The target is a RimJ/RimL family protein N-acetyltransferase from a Euryarchaeota archaeon.

Target sequence: MLQCTGENVTESGDWRKDSGDSRPEPALGLLVSDDLEISVPVESDAEELFSVIDANRDYLREWLPWLDDILSIDDEKSMIRNFWNNGDDSVIYVIRLNGAIVGVVSLNWLDWNNRSFGLGYWVSEDWSGRGIATKSCSRLIDHCFSDLGLHRSVIEASVHNIPSRAIAEKLGMRLEGISKDREWLYDHFTDSVMYAITQPEWLGKVNDESALDP

Starting minibinder: MKTIEDVIEKVEELMEEYEDDEEAIAFLEEIYELLEEIKEEAEENDEDVFDVIMKYLERIFAIANKYKKTVKKEIILLVLREIRSIKKKKN

Co-folded model of the target and the binder:
């Protein structure tokens, strides 16, 4: 990191809530709607989460090749421990509908210096197509922009992953480009689409939807 | 299946375990008061405790997030897990 870049902000010292020795921390839990919440899992959640993964494995593995490495509850415990223990650079949240785990939404990466983050998500097959991933991502984007002082949200998806792309589009994200051979997927390279939205664009979208006088 | 009384008892046990940690006690006291409020509301309205918890989730998370920098994350997440152990009664 270039010190002069990070230290050359000349505005008053509090236009972010962040002090020199206290970076904001991601929430431990967030209410999405009356029956829908996201929260950081503990290791004792591994059995339920693994059960959901295993029941949906054929459906999920089309785009999530890392699932082939999660073959037991202990593998899932290791995943929870590694994401939870990655400090500030990634966060996994389980999605709960009426208390039951139905999927995951994650900050796959957080770039604090550039105030940017990448989203990941999946929802079980029975609960797909109901707006759960979109609502959960929307709530997490709100948190990242409002509470964490981040500026840019990113979704990357294979060009052929139509369901994932549909979610980015419902969130109002801009298609910024196609990355050739971005991902090795089992036995071939696939191109990825990069979607992004910035904090001012997100606030403009929210204000338009909640304006009393259109 | 855990009851709200079981969860309140667990919070009391944690208060004893962490009695010398002022921030943990502050967190646990706020949670304890909220759990008593949930219990009272469920009893007064003859309502499933799970349904009352769902109405209070925003407040539960607000308390958890308020203390996330000053209380060990392990303590906060354990309490959230205990609250989640209360399931909706089958009808």
């Amino acid at each position: 990191m270039l010190q002069c870049t990070g230290e050359n902000v000349t505005e008053s010292g509090d236009w972010r809530k962040d002090s020199g020795d206290s970076r904001p921390e991601p929430a431990l839990g967030l209410l999405v709607s009356d029956d829908l919440e996201i929260s950081v899992p503990v290791e004792s959640d591994a059995e339920e989460l693994f059960s959901v993964i295993d029941a949906n494995r054929d459906y999920l593995r089309e785009w999530l090749p890392w699932l082939d490495d999660i073959l037991s509850i202990d593998d899932e415990k290791s995943m929870i421990r590694n994401f939870w223990n990655n400090g500030d650079d990634s966060v996994i949240y389980v999605i709960r509908l009426n208390g039951a785990i139905v999927g995951v939404v994650s900050l796959n990466w957080l770039d604090w210096n550039n105030r940017s983050f990448g989203l990941g998500y999946w929802v079980s097959e029975d609960w797909s197509g109901r707006g759960i991933a979109t609502k959960s991502c929307s709530r997490l984007i709100d948190h990242c922009f409002s509470d964490l002082g981040l500026h840019r949200s990113v979704i990357e998806a294979s060009v052929h992953n139509i369901p994932s792309r549909a979610i980015a589009e419902k969130l109002g994200m801009r298609l910024e480009g196609i990355s050739k051979d971005r991902e090795w997927l089992y036995d071939h390279f696939t191109d990825s689409v990069m979607y992004a939205i910035t904090q001012p664009e997100w606030l403009g979208k929210v204000n338009d939807e909640s304006a009393l006088d259109p | 299946m855990k009851t709200i009384e079981d969860v309140i008892e667990k919070v009391e046990e944690l208060m004893e375990e962490y009695e010398d940690d002022e921030e943990a006690i502050a967190f646990l006291e706020e949670i304890y008061e909220l759990l008593e409020e949930i219990k009272e509301e469920a009893e007064e309205n003859d309502e499933d405790v799970f349904d009352v918890i769902m109405k209070y989730l925003e407040r539960i998370f607000a308390i958890a997030n308020k203390y996330k920098k000053t209380v060990k994350k392990e303590i906060i997440l354990l309490v959230l897990r205990e609250i989640r152990s209360i399931k909706k009664k089958k009808n």

All structures and outcomes here are computed predictions of the interface, and none has been tested experimentally.

## Mutant 1: position 76

Changing I to L at position 76 is predicted to be very harmful. The isoleucine, in the binder's helix 4, rests against target L28, whereas the mutant has no reliable placement on the target. Since the two side chains match in size and hydrophobicity, shape probably matters here.

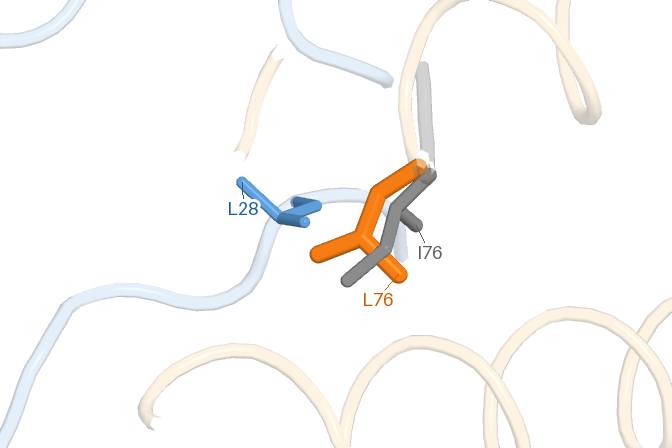
I to L at position 76 near target L28, overlaid on the parent's pose, with the old side chain gray, the new one orange and the target blue. The close-ups each come from a single predicted structure, whose polar contacts are dashed; the text follows the consensus of the predictions, so the two can differ.

## Mutant 2: position 84

With R to D at position 84, the mutant comes out behind in the prediction. This helix 4 arginine forms a salt bridge with target E37 and hydrogen-bonds to S39, but lies near the positive R96. Aspartate reverses the arrangement, pairing with R96 while facing the negative E37. That looks like a poor exchange, and binder K73 and L77 also lose touch with target W84.

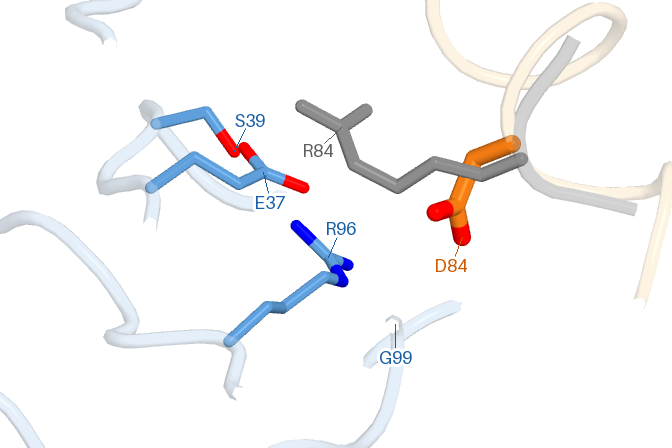
R to D at position 84, with target E37, S39 and R96.

## Mutant 3: position 77

The predicted effect of L to I at position 77 is strongly negative. Leucine, also in helix 4, lies against target V42 and W84; with isoleucine, the binder finds no convincing pose. Branching nearer the backbone may fit this hydrophobic patch poorly.

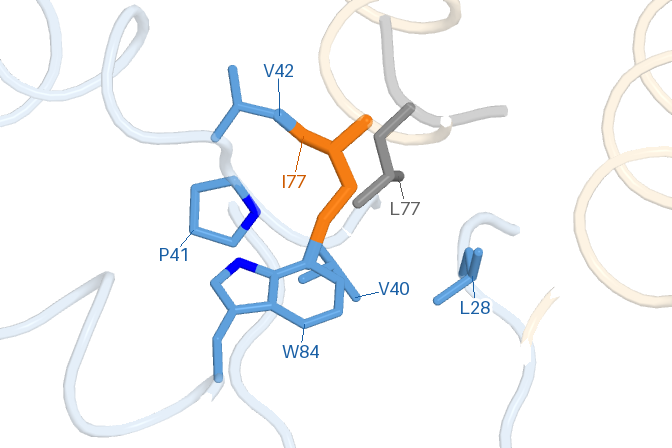
L to I at position 77, with target V42 and W84.

## Mutant 4: position 81

An edit of R to Q at position 81 is expected to help. The helix 4 arginine touches target V42, hydrogen-bonds to S44 and pairs with D45, but it too sits near target R96. Glutamine still reaches V42 and S44. Relief of charge repulsion plausibly outweighs the lost salt bridge and some lost helix 3 contacts with target L31 and D35. This mutant becomes the parent sequence.

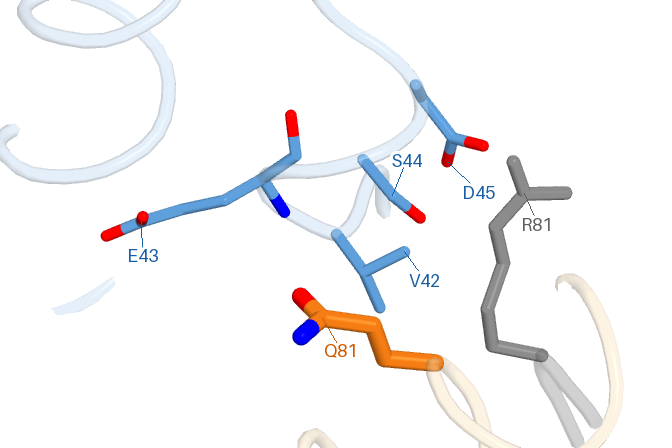
R to Q at position 81, with target V42, S44 and D45.

## Mutant 5: positions 61 and 69

Combining F to W at position 61 with K to E at position 69 leaves the mutant far behind in the prediction. In the parent's helix 3, F61 covers target G29, L30, E37 and S39, while K69 meets S22 and E25. The mutant has no dependable pose. Tryptophan could be too bulky, or glutamate could repel E25, but the edits cannot be separated.

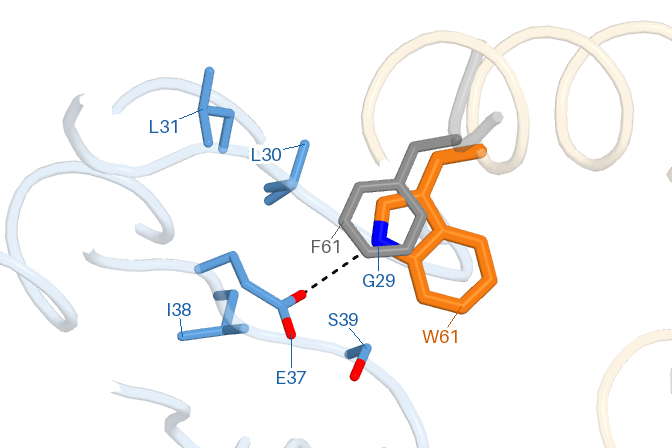
F to W at position 61, with target G29, L30, E37 and S39.

## Mutant 6: positions 58 and 77

Together, E to V at position 58 and L to W at position 77 are expected to hurt badly. Binder E58, in helix 3, normally leans on target L31, and L77 on V42 and W84. The mutant's placement is too uncertain to show whether the shorter valine or the larger tryptophan is responsible.

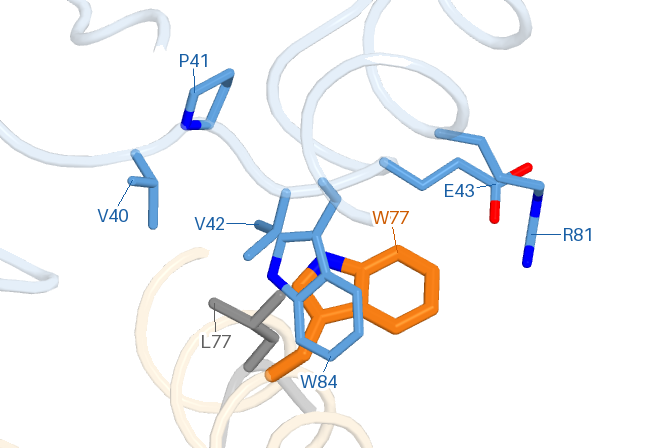
L to W at position 77, with target V42 and W84.

## Mutant 7: position 50

For F to H at position 50, the predicted effect is large and negative. The helix 3 phenylalanine only grazes target N98 and G99, and histidine makes no consistent contact. So small a change at the interface does not explain the outcome.

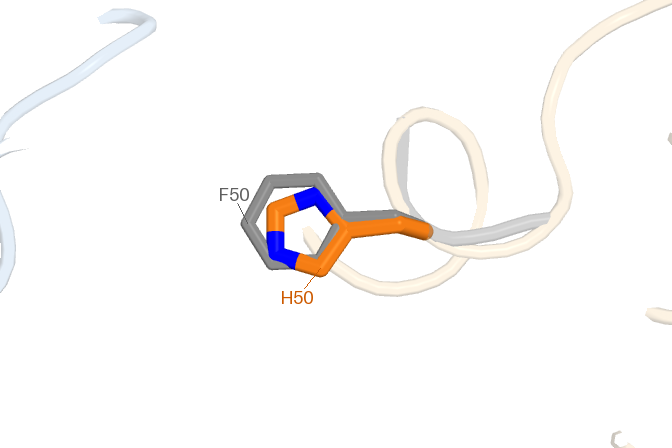
F to H at position 50, with the parent overlaid on the new pose and no target residue close enough to draw.

## Mutant 8: positions 65 and 77

Pairing N to T at position 65 with L to Y at position 77 is predicted to be very harmful. In helix 3, N65 touches target A27 and hydrogen-bonds to the backbone of L28 and G29; threonine keeps only the L28 bond. Tyrosine retains leucine's partners and adds a bond to the target's E43 backbone. Meanwhile, binder F61 shifts from target L30 and E37 toward L28, and binder E58 pairs with target R139. Either edit could drive this rearrangement.

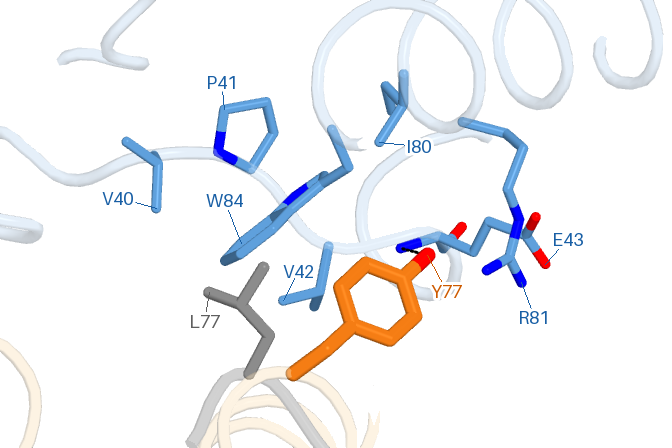
L to Y at position 77, with target V42, E43 and W84.

## Mutant 9: position 61

The mutant with F to Y at position 61 comes out ahead in the prediction. The ring still covers target G29, L30, E37 and S39, and its new hydroxyl hydrogen-bonds to E37, a likely source of the gain. Binder R84 gives up its salt bridge to E37, while binder K73 gains one to target E25 and binder L57 regains target L31. The parent sequence now carries Y61 and Q81.

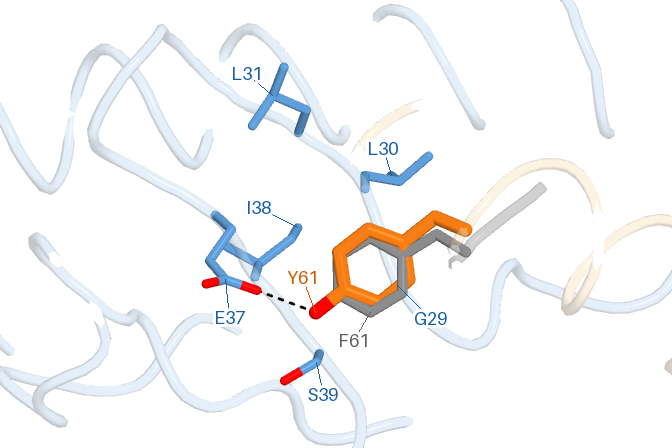
F to Y at position 61, with target G29, L30, E37 and S39.

## Mutant 10: position 64

Switching A to H at position 64 is expected to hurt severely. This helix 3 alanine just brushes target L28, and with histidine no credible pose emerges. There may be little room for a ring here.

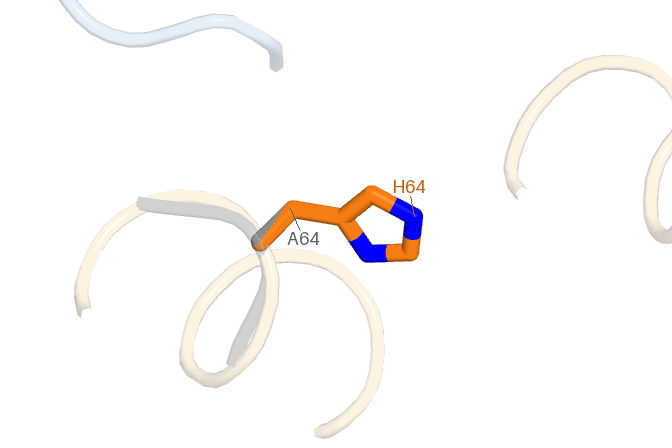
A to H at position 64, overlaid on the parent's pose, with no target residue close enough to draw.

## Mutant 11: positions 54 and 73

The joint predicted effect of M to D at position 54 and K to A at position 73 is strongly negative. Binder M54, in helix 3, skims target D34, E37 and N98, while K73, in helix 4, pairs with E25 and lies against W84. The mutant cannot be placed with confidence. Adding an acid near acids and removing a salt bridge are both plausible causes.

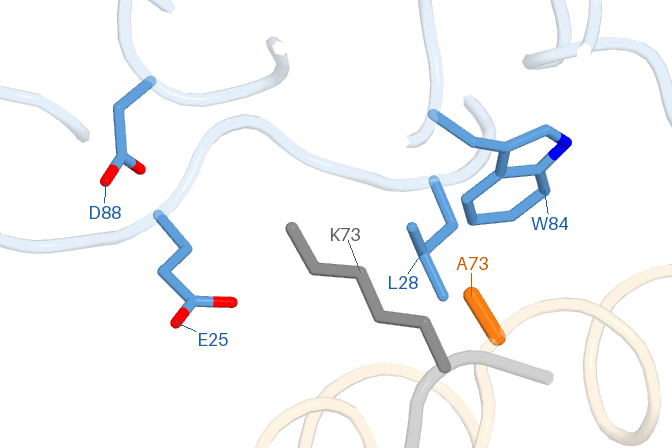
K to A at position 73, with target E25, L28 and W84.

## Mutant 12: positions 68 and 78

Made together, K to A at position 68 and L to D at position 78 are predicted to be helpful. The helix 3 lysine runs along the target loop from E25 to L28. Alanine touches only L28, which binder K73 now reaches as well. Position 78, in helix 4, has no persistent target contact before or after. The contacts do not clearly explain the gain or assign it to either edit, and both enter the parent sequence.

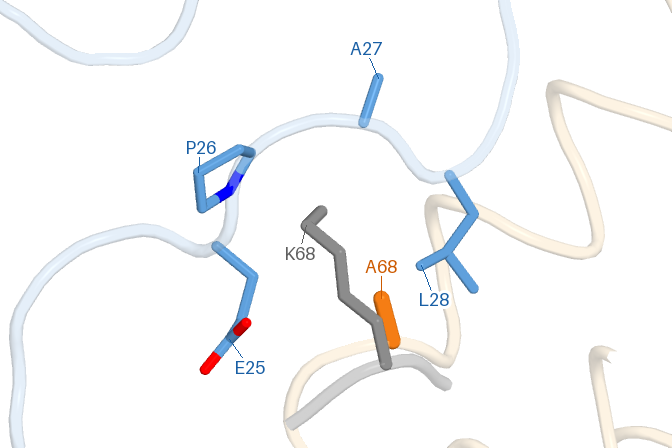
K to A at position 68, with target E25, P26, A27 and L28.

## Mutant 13: position 69

Exchanging K to Y at position 69 is predicted to be harmless, with no real gain. Lysine touches target S22 and E25 and hydrogen-bonds to the S22 backbone. Tyrosine lies against P24 and E25 and bonds to the E25 backbone instead, apparently an even trade. The parent sequence keeps K69.

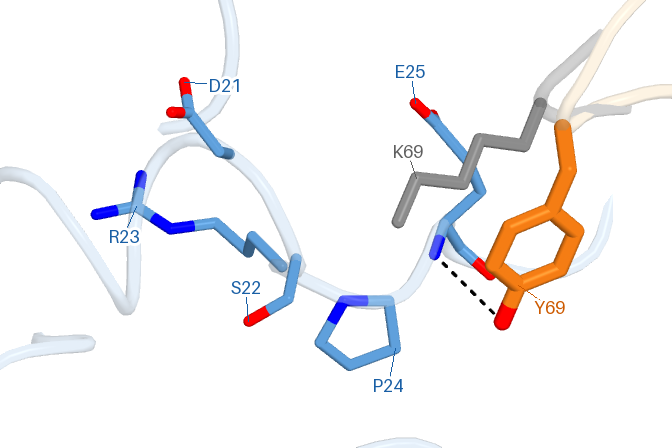
K to Y at position 69, with target S22, P24 and E25.

## Mutant 14: position 77

A change of L to K at position 77 puts the mutant behind in the prediction. Lysine still touches target V42 and W84, but presumably brings an unwelcome charge to that hydrophobic patch. Elsewhere, binder Y61 and R84 gain hydrogen bonds to target S39, while binder L57, K73 and Q81 lose, respectively, target L31, L28 and the bond to S44.

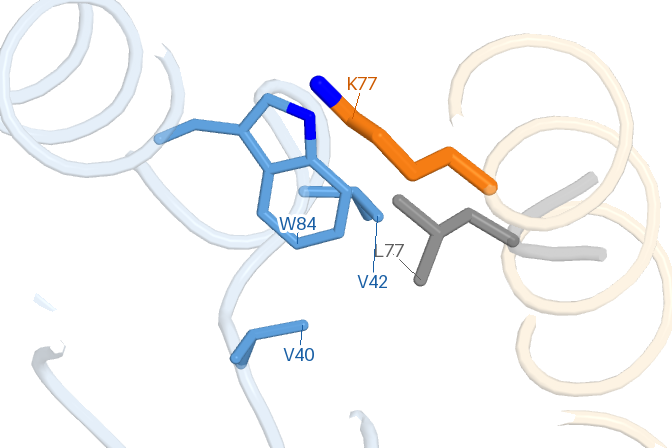
L to K at position 77, with target V42 and W84.

## Mutant 15: position 61

Going from Y to S at position 61 is predicted to be very harmful, and no trustworthy pose remains. Serine has a hydroxyl, but it is probably too short to reach target E37 and lacks the ring that covers G29, L30 and S39.

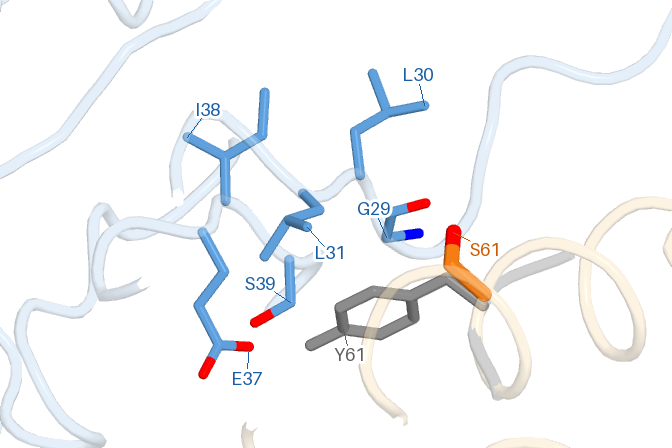
Y to S at position 61, overlaid on the parent's pose, with target G29, L30, E37 and S39.

## Mutant 16: position 65

The edit N to S at position 65 is expected to hurt. Serine holds none of asparagine's contacts with target A27, L28 and G29, and binder A68 also loses L28, although binder F50 and M54 gain contacts farther away. Threonine's partial bonding likewise suggests that the longer amide suits this exposed backbone best.

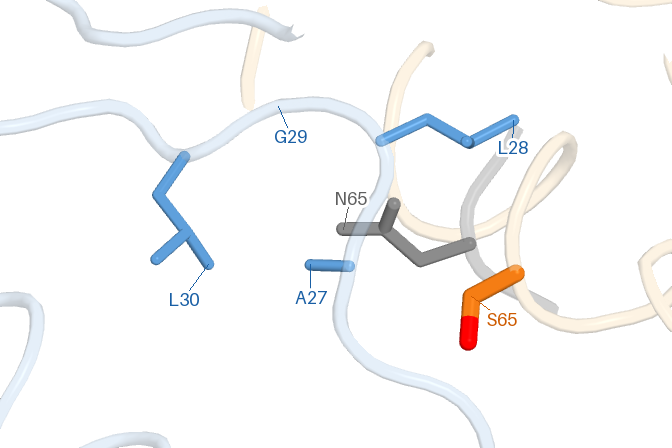
N to S at position 65, with target A27, L28 and G29.

## Mutant 17: position 68

With A to M at position 68, the prediction is essentially unchanged. Methionine extends alanine's contact with target L28 along E25, P26 and A27, much as lysine does. Covering more of this loop seems to bring little benefit, and A68 stays.

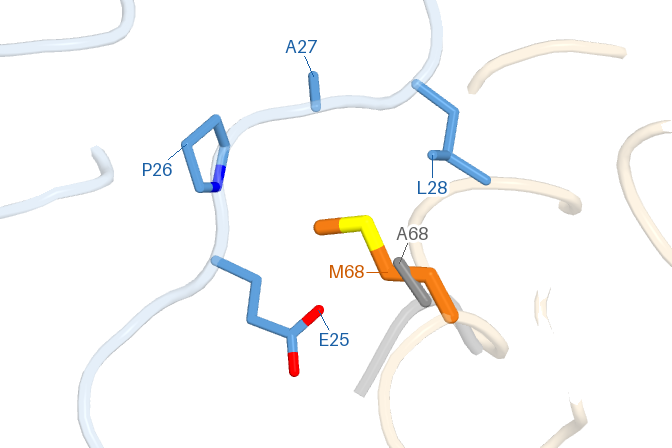
A to M at position 68, with target E25, P26, A27 and L28.

## What the target wants

The best design is mutant 12, which comes out far ahead of the start in the prediction and has a confidently modelled interface. It carries R to Q at position 81, F to Y at 61, K to A at 68 and L to D at 78.

Final sequence: MKTIEDVIEKVEELMEEYEDDEEAIAFLEEIYELLEEIKEEAEENDEDVFDVIMKYLERIYAIANKYAKTVKKEIILDVLQEIRSIKKKKN

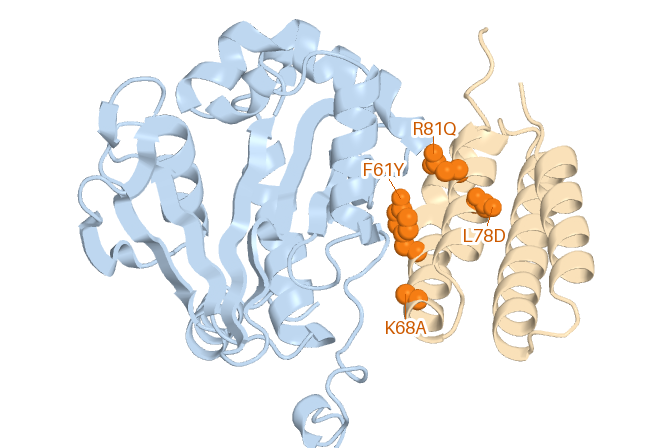
The final complex, with the target pale blue, the binder pale orange and the changed side chains as orange spheres.

On the binder's helix 3, the predictions favor tyrosine at 61, covering the target's strands and bonding to E37, and asparagine at 65, bonding to the L28 and G29 backbone. Binder L57 and E58 flank these against target L31. The models prefer alanine to histidine at 64 and phenylalanine to histidine at 50, while accepting alanine or methionine at 68 and lysine or tyrosine at 69.

On helix 4, they favor isoleucine at 76 against target L28, leucine at 77 against V42 and W84, and neutral glutamine at 81 beside S44 and D45. Binder K73 pairs with target E25, though it is never edited alone. The predictions argue against aspartate at 84, short polar side chains at 61 or 65, a charge at 77, and even swaps between leucine and isoleucine at 76 and 77.